# Editing a nanobody against an archaeal JAB domain-containing protein

The target, a JAB domain-containing protein from Archaea: MITAIDADLLEAINESSRSCFPDEFLCMLTATEGVIDEMLLLPGTVYGDSHSFLNEWMAPIGLNPIGTVHSHPGYSNEPSEADLQYFSNMGGVHIITCLPYDEGSWKAYDSAGRALRLEIRR

The starting nanobody, numbered sequentially along its chain: QLQLVESGGGLVQAGGSLRLSCTASGFPELMGWFRQGPGKEREFVASIVTIDGSTYYADSVKGRFTISRDNAKNTLYLQMNSLKSEDTAVYYCAALARGRRRGLLYYYYWGKGTRVTVSS

In silico complex, binder last:
Amino acid sequence: MITAIDADLLEAINESSRSCFPDEFLCMLTATEGVIDEMLLLPGTVYGDSHSFLNEWMAPIGLNPIGTVHSHPGYSNEPSEADLQYFSNMGGVHIITCLPYDEGSWKAYDSAGRALRLEIRR
Amino acid sequence: QLQLVESGGGLVQAGGSLRLSCTASGFPELMGWFRQGPGKEREFVASIVTIDGSTYYADSVKGRFTISRDNAKNTLYLQMNSLKSEDTAVYYCAALARGRRRGLLYYYYWGKGTRVTVSS
């Protein structure tokens, strides 16, 4: 069960989001013992794609993506209808960050789009 | 930035063979091939773990395709034998590499792809 996100990873996500602005940043997430602690960058990824094919590829090195993060170029971290469809298709835990891209401007969601409370692990 | 350059695609008759190549910059931990056929989603074909050479194949290509890597040339190969019309696709080279940011990041890369067409 995912309960937390590593503080350094959250800052890396927000730094990447600021660097991509006004374009959206997107990556997959992995966790260790319930803490989201690594991100997998998806260069050339089309938003909305299924990533189920990646499981066969990443299993040999022990990576098991448990969710995604993307950024909004505005001040809302609420999911759009497109985001909700994407979460439903992908499963797992999903994070949206928004301007100003800091520890106060992100939210986590389950695959049904329900808000999740994750601690920031320092 | 990590770059992946595929080559070797083309038109081939069913039953024939083709070898794809992919040259990578950088030091990937895992390399592999994916493909996307007409009207289909992208699917896994084969992968190789760079440190120990372990290989993995999709069921649809086992026994016909062989993935290998030449460490000296930093080049990934896919030898495709006994080709079928179902193998028609754009083939993408992919790599997973550790990022420069203190080892917290893994990068996931795609090449531009190389088209393989298998005629009956």
């Amino acid at each position: 069960m995912i309960t937390a996100i590593d503080a350094d990873l959250l800052e890396a996500i927000n730094e990447s989001s600021r660097s991509c602005f006004p374009d959206e940043f997107l990556c997959m997430l992995t966790a260790t013992e319930g803490v989201i602690d690594e991100m997998l960058l998806l260069p050339g990824t089309v938003y909305g794609d299924s990533h189920s094919f990646l499981n066969e590829w990443m299993a040999p090195i022990g990576l098991n993506p448990i969710g995604t993060v993307h950024s909004h170029p505005g001040y809302s971290n609420e999911p759009s209808e497109a985001d909700l469809q994407y979460f439903s298709n992908m499963g797992g835990v999903h994070i949206i960050t928004c301007l100003p891209y800091d520890e106060g401007s992100w939210k986590a969601y389950d695959s049904a789009g329900r808000a999740l409370r994750l601690e920031i692990r320092r | 930035q990590l770059q992946l350059v595929e080559s070797g695609g083309g038109l081939v008759q069913a039953g024939g063979s083709l070898r794809l190549s992919c040259t990578a910059s950088g030091f990937p931990e895992l390399m592999g091939w994916f493909r996307q056929g007409p009207g289909k989603e992208r699917e896994f074909v084969a992968s190789i773990v760079t440190i120990d050479g372990s290989t993995y194949y999709a069921d649809s290509v086992k026994g016909r395709f062989t993935i290998s890597r030449d460490n000296a040339k930093n080049t990934l190969y896919l030898q495709m034998n006994s080709l079928k019309s179902e193998d028609t696709a754009v083939y993408y080279c992919a790599a997973l590499a550790r990022g420069r940011r203190r080892g917290l990041l893994y990068y996931y890369y795609w090449g531009k792809g190389t088209r393989v067409t298998v005629s009956s």

All structures and outcomes here are computed predictions, not experimental measurements.

## S to F at position 47, L to Y at position 105

In the starting binder, which is the first baseline, S47 rests against target W57 and L105 against target M39. Making both aromatic is predicted to impair binding. The candidate has no reliable modelled pose; crowding is plausible, but either ring could be responsible.

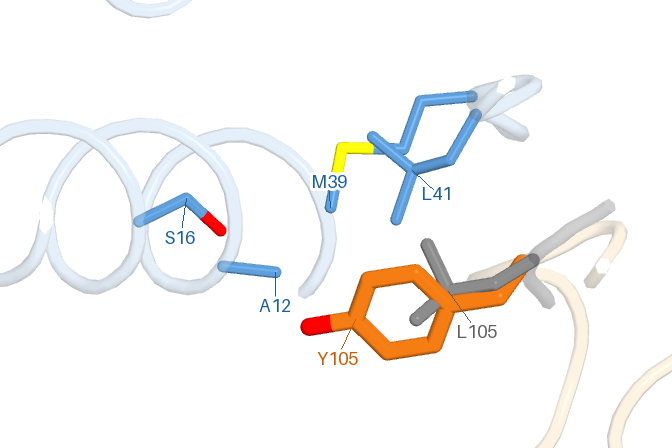
L to Y at binder position 105, with the old side chain gray, the new one orange, and target A12, S16, M39 and L41 blue. Each close-up shows one of several predicted models, with close polar atoms joined by dashes; the discussion ignores those that don't recur across predictions.

## Y to L at position 108

Binder Y108 lies against target L42, L54 and W57, and its backbone hydrogen-bonds to that of target L41. Leucine is predicted to improve binding and enters the baseline. It keeps these contacts, so a smaller, nonpolar side chain may simply fit this hydrophobic patch better.

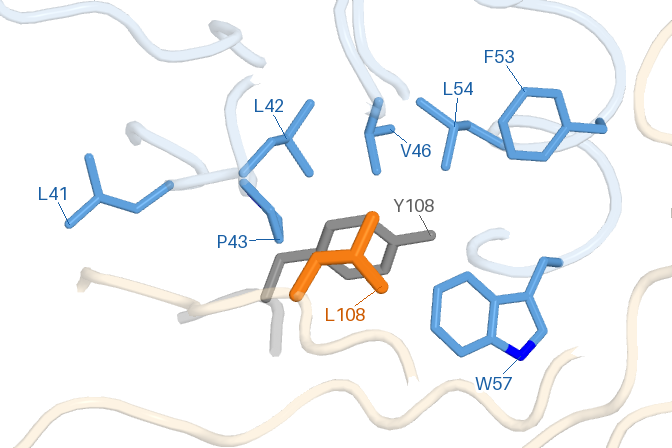
Y to L at position 108, among target L41, L42, L54 and W57.

## Y to W at position 56, Y to F at position 106

Binder Y56 touches target P60, while Y106 meets target L63 and forms backbone hydrogen bonds with target M39 and L41. Predicted binding hardly changes, and the baseline stays. F106 gains contact with target L40 and I61 but loses the bond to M39, perhaps an even trade. W56 still meets P60.

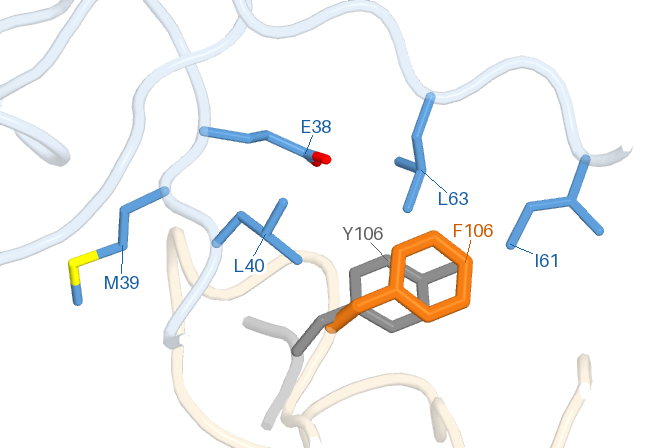
Y to F at position 106, near target L40, I61 and L63.

## Y to I at position 56, A to I at position 94

Isoleucine replaces both Y56, which contacts target P60, and A94, which contacts target W57. The pair is predicted to impair binding and is dropped. No dependable pose emerges, so contacts cannot explain the loss.

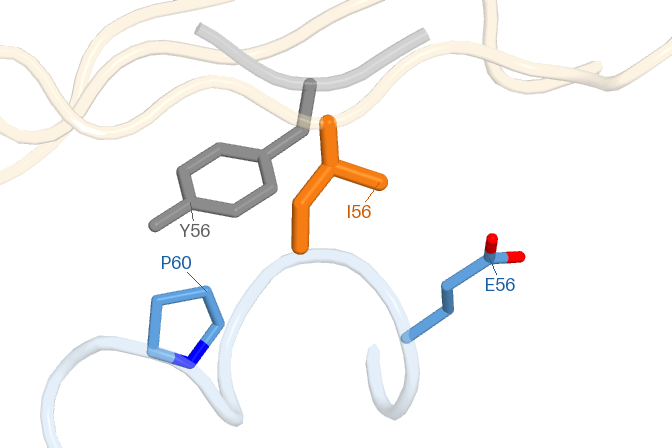
Y to I at position 56, beside target E56 and P60.

## Y to W at position 107

Binder Y107 leans on target L41. Enlarging it to tryptophan is predicted to impair binding, so tyrosine stays. The candidate cannot be placed with confidence, but the lone edit suggests that this site accommodates a larger ring poorly.

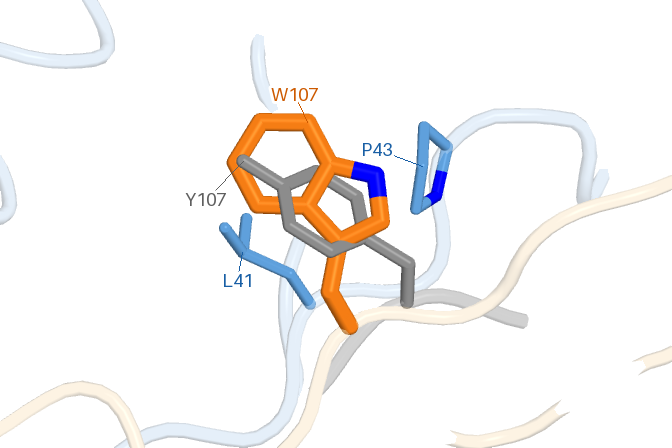
Y to W at position 107, beside target L41 and P43.

## R to N at position 102, L to R at position 104

Binder R102 forms a salt bridge with target E15, and L104 touches target E38. With both edits, predicted binding is about level, and neither is kept. N102 only grazes the target, whereas R104 bridges to target D6 and hydrogen-bonds to the backbone of target D37 and M39. The new charge pair may just replace the lost one.

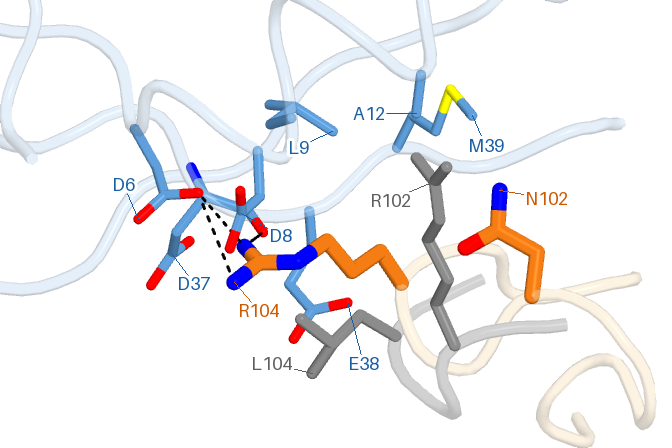
R to N at position 102 and L to R at position 104, near target D6, A12, D37 and M39.

## L to I at position 105, Y to R at position 106

Binder L105 sits against target M39 and L41; Y106 bonds to their backbone and touches target L63. This candidate is predicted to improve binding and becomes the baseline. Those contacts survive, and R106 adds a salt bridge with target E38, while binder R101 gains one with target E15. Better charge pairing is a likely reason, though the two edits are not tested separately.

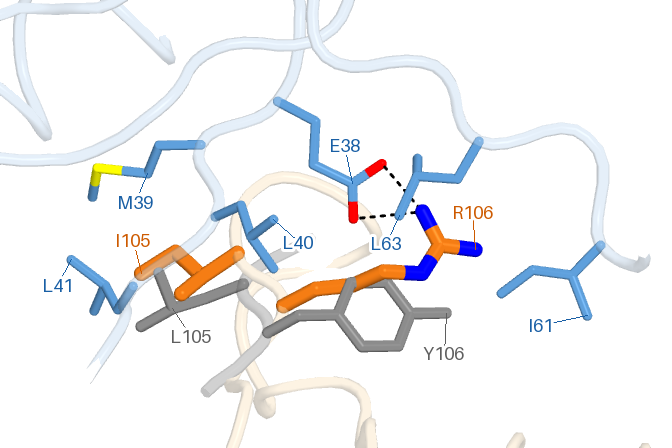
L to I at position 105 and Y to R at position 106, along target E38, M39, L41 and L63.

## G to W at position 32, R to Y at position 101

Binder G32 scarcely reaches target W57, and R101 pairs with target E15. Together the edits are predicted to impair binding severely, and both are discarded. W32 meets target M58 and I61, and Y101 trades the salt bridge for a hydrogen bond. The pose shifts, separating binder R42 from target D49 and F53. Added bulk, lost charge or both could be to blame.

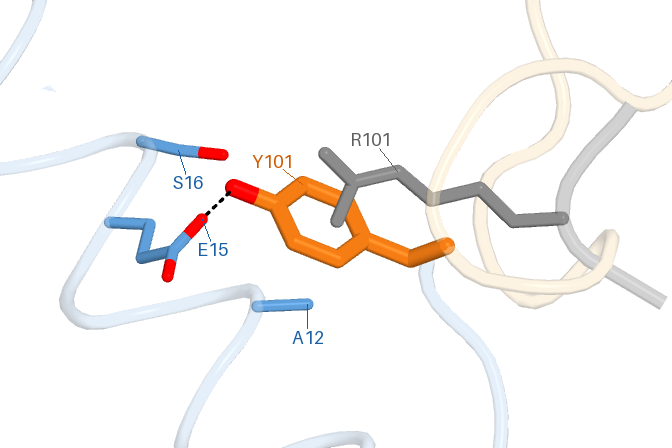
R to Y at position 101, near target A12, E15 and S16.

## Y to V at position 56, R to D at position 106

In the baseline, Y56 contacts target P60 and R106 bridges to target E38. The replacements are predicted to impair binding and are not kept. V56 only brushes P60, and D106 retains the backbone bonds but puts a negative charge beside E38. Repulsion probably contributes, as may the lost packing.

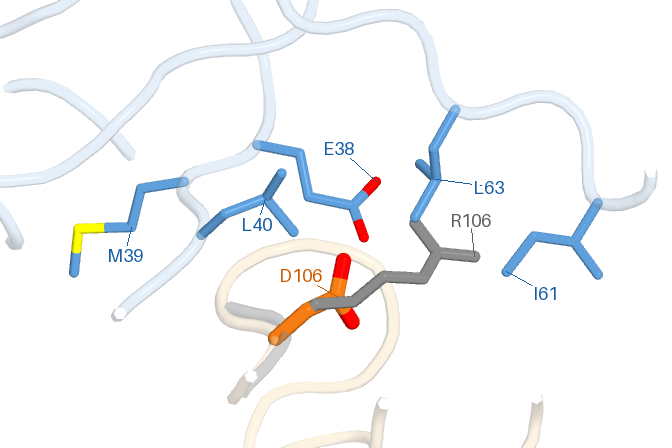
R to D at position 106, beside target E38, M39 and L40.

## M to V at position 31, R to L at position 106

Here R106, the partner of target E38, changes along with M31, which skims target W57. The combination is predicted to impair binding, leaving the baseline as it is. V31 remains marginal, while L106 keeps the backbone bonds and lies against target E38, L40 and L63. Packing apparently cannot replace the salt bridge, although binder R42 also loses its bridge to target D49.

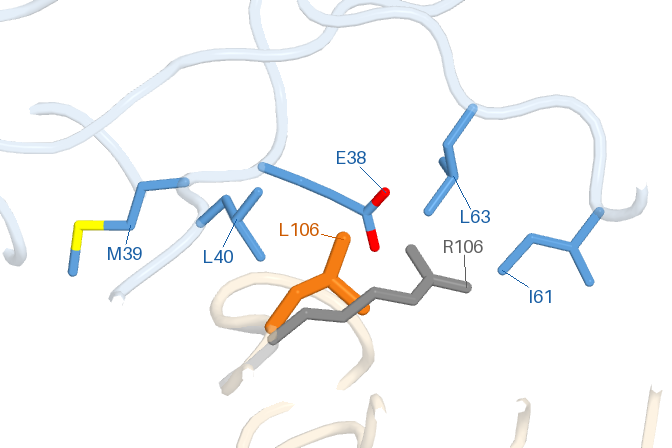
R to L at position 106, among target E38, L40 and L63.

## S to Y at position 47, R to Y at position 106

Binder S47 lightly contacts target W57 and P60, and R106 pairs with target E38. Tyrosine at both sites is predicted to impair binding greatly, and neither is adopted. There is no trustworthy pose to inspect. Earlier baselines accommodate Y106, and both candidates with a ring at position 47 lack a clear pose, so bulk there is suspect.

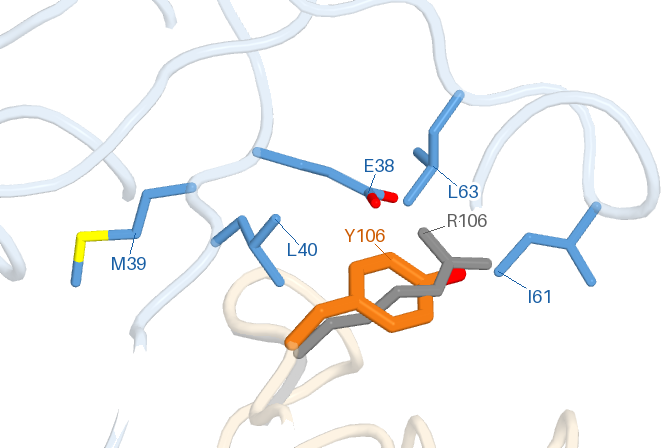
R to Y at position 106, with target E38, L40 and L63.

## G to V at position 103

Binder G103 makes only glancing contact with target D37 and E38. Valine leaves predicted binding essentially unchanged, so the baseline keeps glycine. V103 scarcely reaches E38, which suggests that the added side chain finds little to hold in this setting.

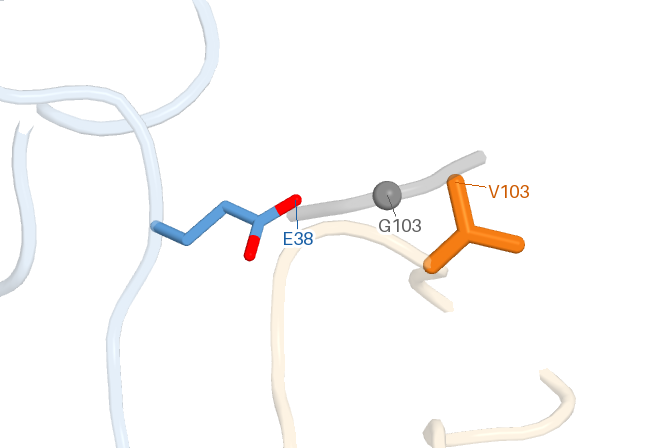
G to V at position 103, near target E38.

## G to V at position 103, L to R at position 104

This candidate changes both G103, at the fringe of target D37 and E38, and L104, which rests on target D8 and L9. It is predicted to improve binding, and both edits join the baseline. V103 now covers D8, L9 and A12 on a target helix, R104 bridges to target E38, and binder R102 pairs with target D8. Since valine alone changes little, arginine seems to let the loop rearrange, handing the helix contact to valine.

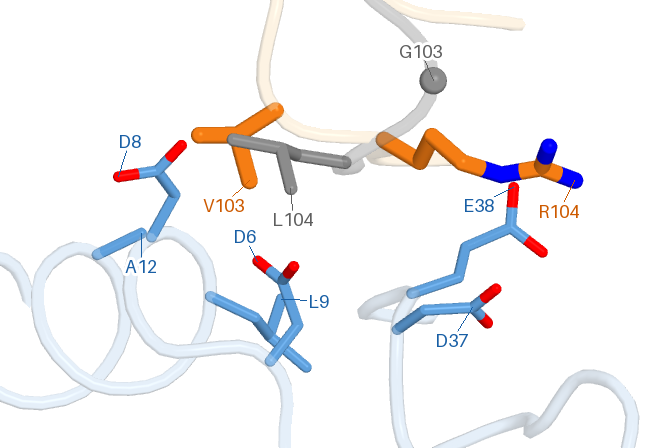
G to V at position 103 and L to R at position 104, near target D8, L9, A12 and E38.

## G to I at position 32, Y to D at position 56

Binder G32 is almost out of reach of target W57, while Y56 lies on target P60. Editing both is predicted to improve binding, giving a new baseline. I32 meets target I61, and D56 only grazes P60. The pose shifts, bringing binder F44 onto target P60 and I61 and binder R98 into a salt bridge with target E38. The gain may come from this reseating, which cannot be assigned to either edit alone.

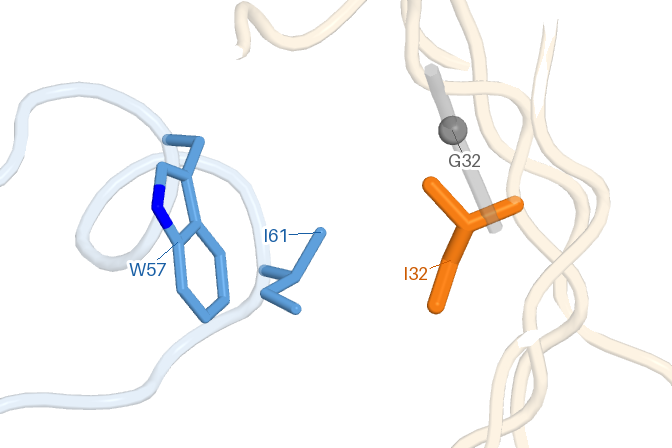
G to I at position 32, beside target W57 and I61.

## R to M at position 98, R to Q at position 106

Both binder arginines bridge to target E38, and R106 also hydrogen-bonds to the backbone of target G62. Neutralizing them is predicted to impair binding, so both stay. M98 finds no stable contact, and Q106 hydrogen-bonds to E38 but loses G62. A neutral hydrogen bond seems a poor substitute for the charge pairs.

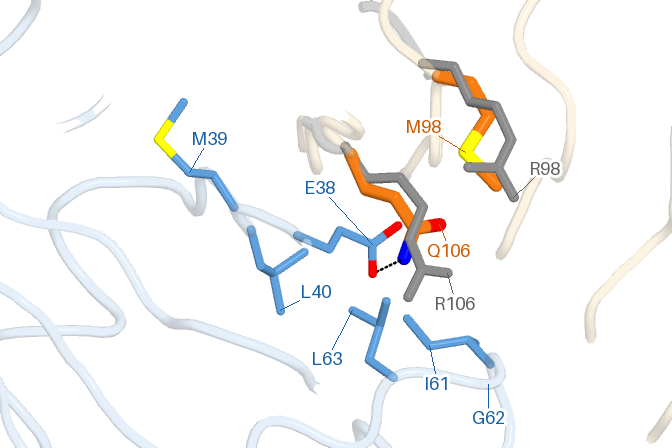
R to M at position 98 and R to Q at position 106, with target E38, L40 and G62.

## R to L at position 104

Binder R104 forms salt bridges with target D37 and E38. Restoring leucine is predicted to impair binding, and arginine is retained. L104 returns to target D8 and L9, while binder V103 loses target L9 and A12. This single edit supports a double role for arginine: pairing with the acids and leaving the helix free for valine.

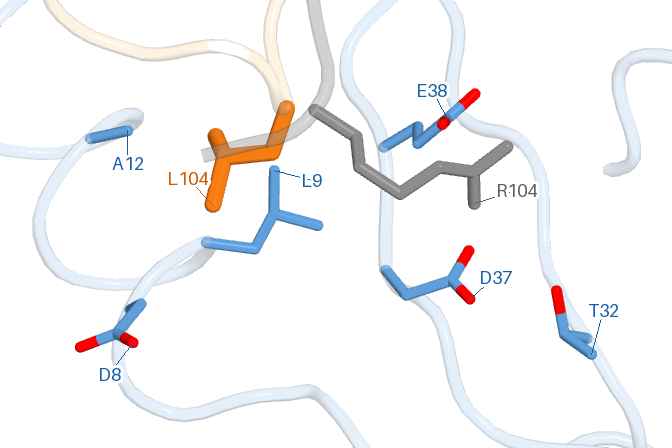
R to L at position 104, among target D8, L9, D37 and E38.

## V to G at position 103, Y to E at position 107

Binder V103 covers target D8, L9 and A12, and Y107 touches target L41. These edits are predicted to impair binding sharply and are rejected. G103 loses the helix contacts, and binder R104 leaves target D37 and E38 for D6 and D8. E107 still touches L41, but sets a charge against a hydrophobic side chain. Either change could account for the loss.

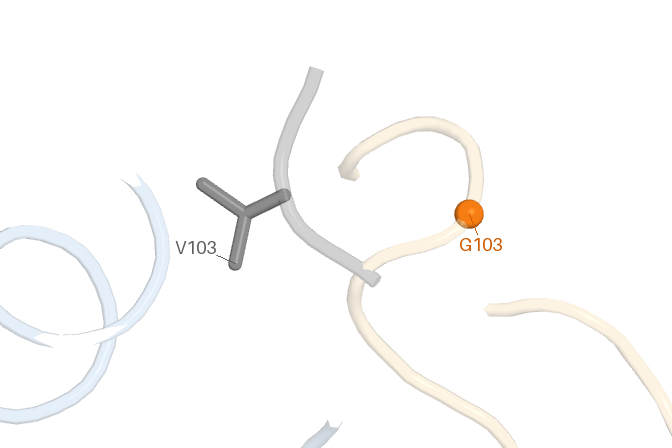
V to G at position 103, with the old binder laid onto the new pose and no target residue near enough to draw.

## The resulting design

The best design overall is the baseline established by the I32 and D56 edits, which also carries V103, R104, I105, R106 and L108. Together these are predicted to improve binding greatly over the start, and the interface is modelled with confidence.

Its sequence: QLQLVESGGGLVQAGGSLRLSCTASGFPELMIWFRQGPGKEREFVASIVTIDGSTDYADSVKGRFTISRDNAKNTLYLQMNSLKSEDTAVYYCAALARGRRRVRIRYLYWGKGTRVTVSS

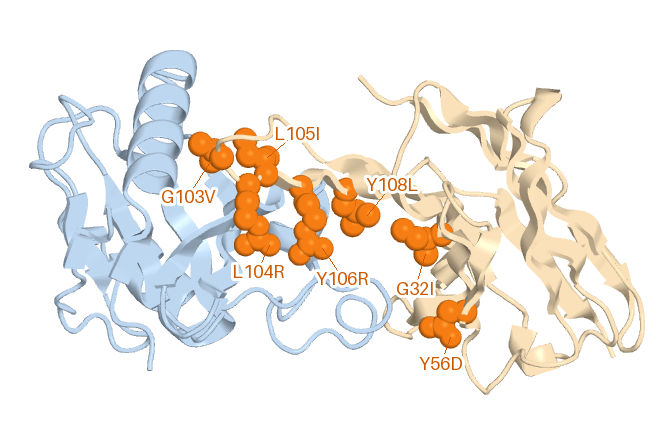
The whole final complex, with the target pale blue, the binder pale orange and side chains that differ from the start as orange spheres.

## What this target wants from a binder

The predictions favor a binder loop that runs along the target's strand, with binder positions 104, 106 and 108 hydrogen-bonding to the backbone of target M39 and L41. Side chains then match the chemistry on either side. Around acidic target D37 and E38, that means arginine at binder positions 98, 104 and 106. The evidence is cleanest at 104, provided valine at 103 is there to cover the target helix.

The rest of the site is largely hydrophobic. The favored binder sets I105 against target M39, Y107 against L41, and L108 against L42, P43 and W57, with leucine preferred to tyrosine at 108. Binder L30, I32, F34, F44 and W110 cover the surface around target W57, P60 and I61.

The predictions disfavor tryptophan at binder position 107 and leucine at 104 next to V103. Less certainly, because the edits come in pairs, they also argue against rings at 47, tryptophan at 32, acidic residues at 106 or 107, and giving up the positive charge near target E38.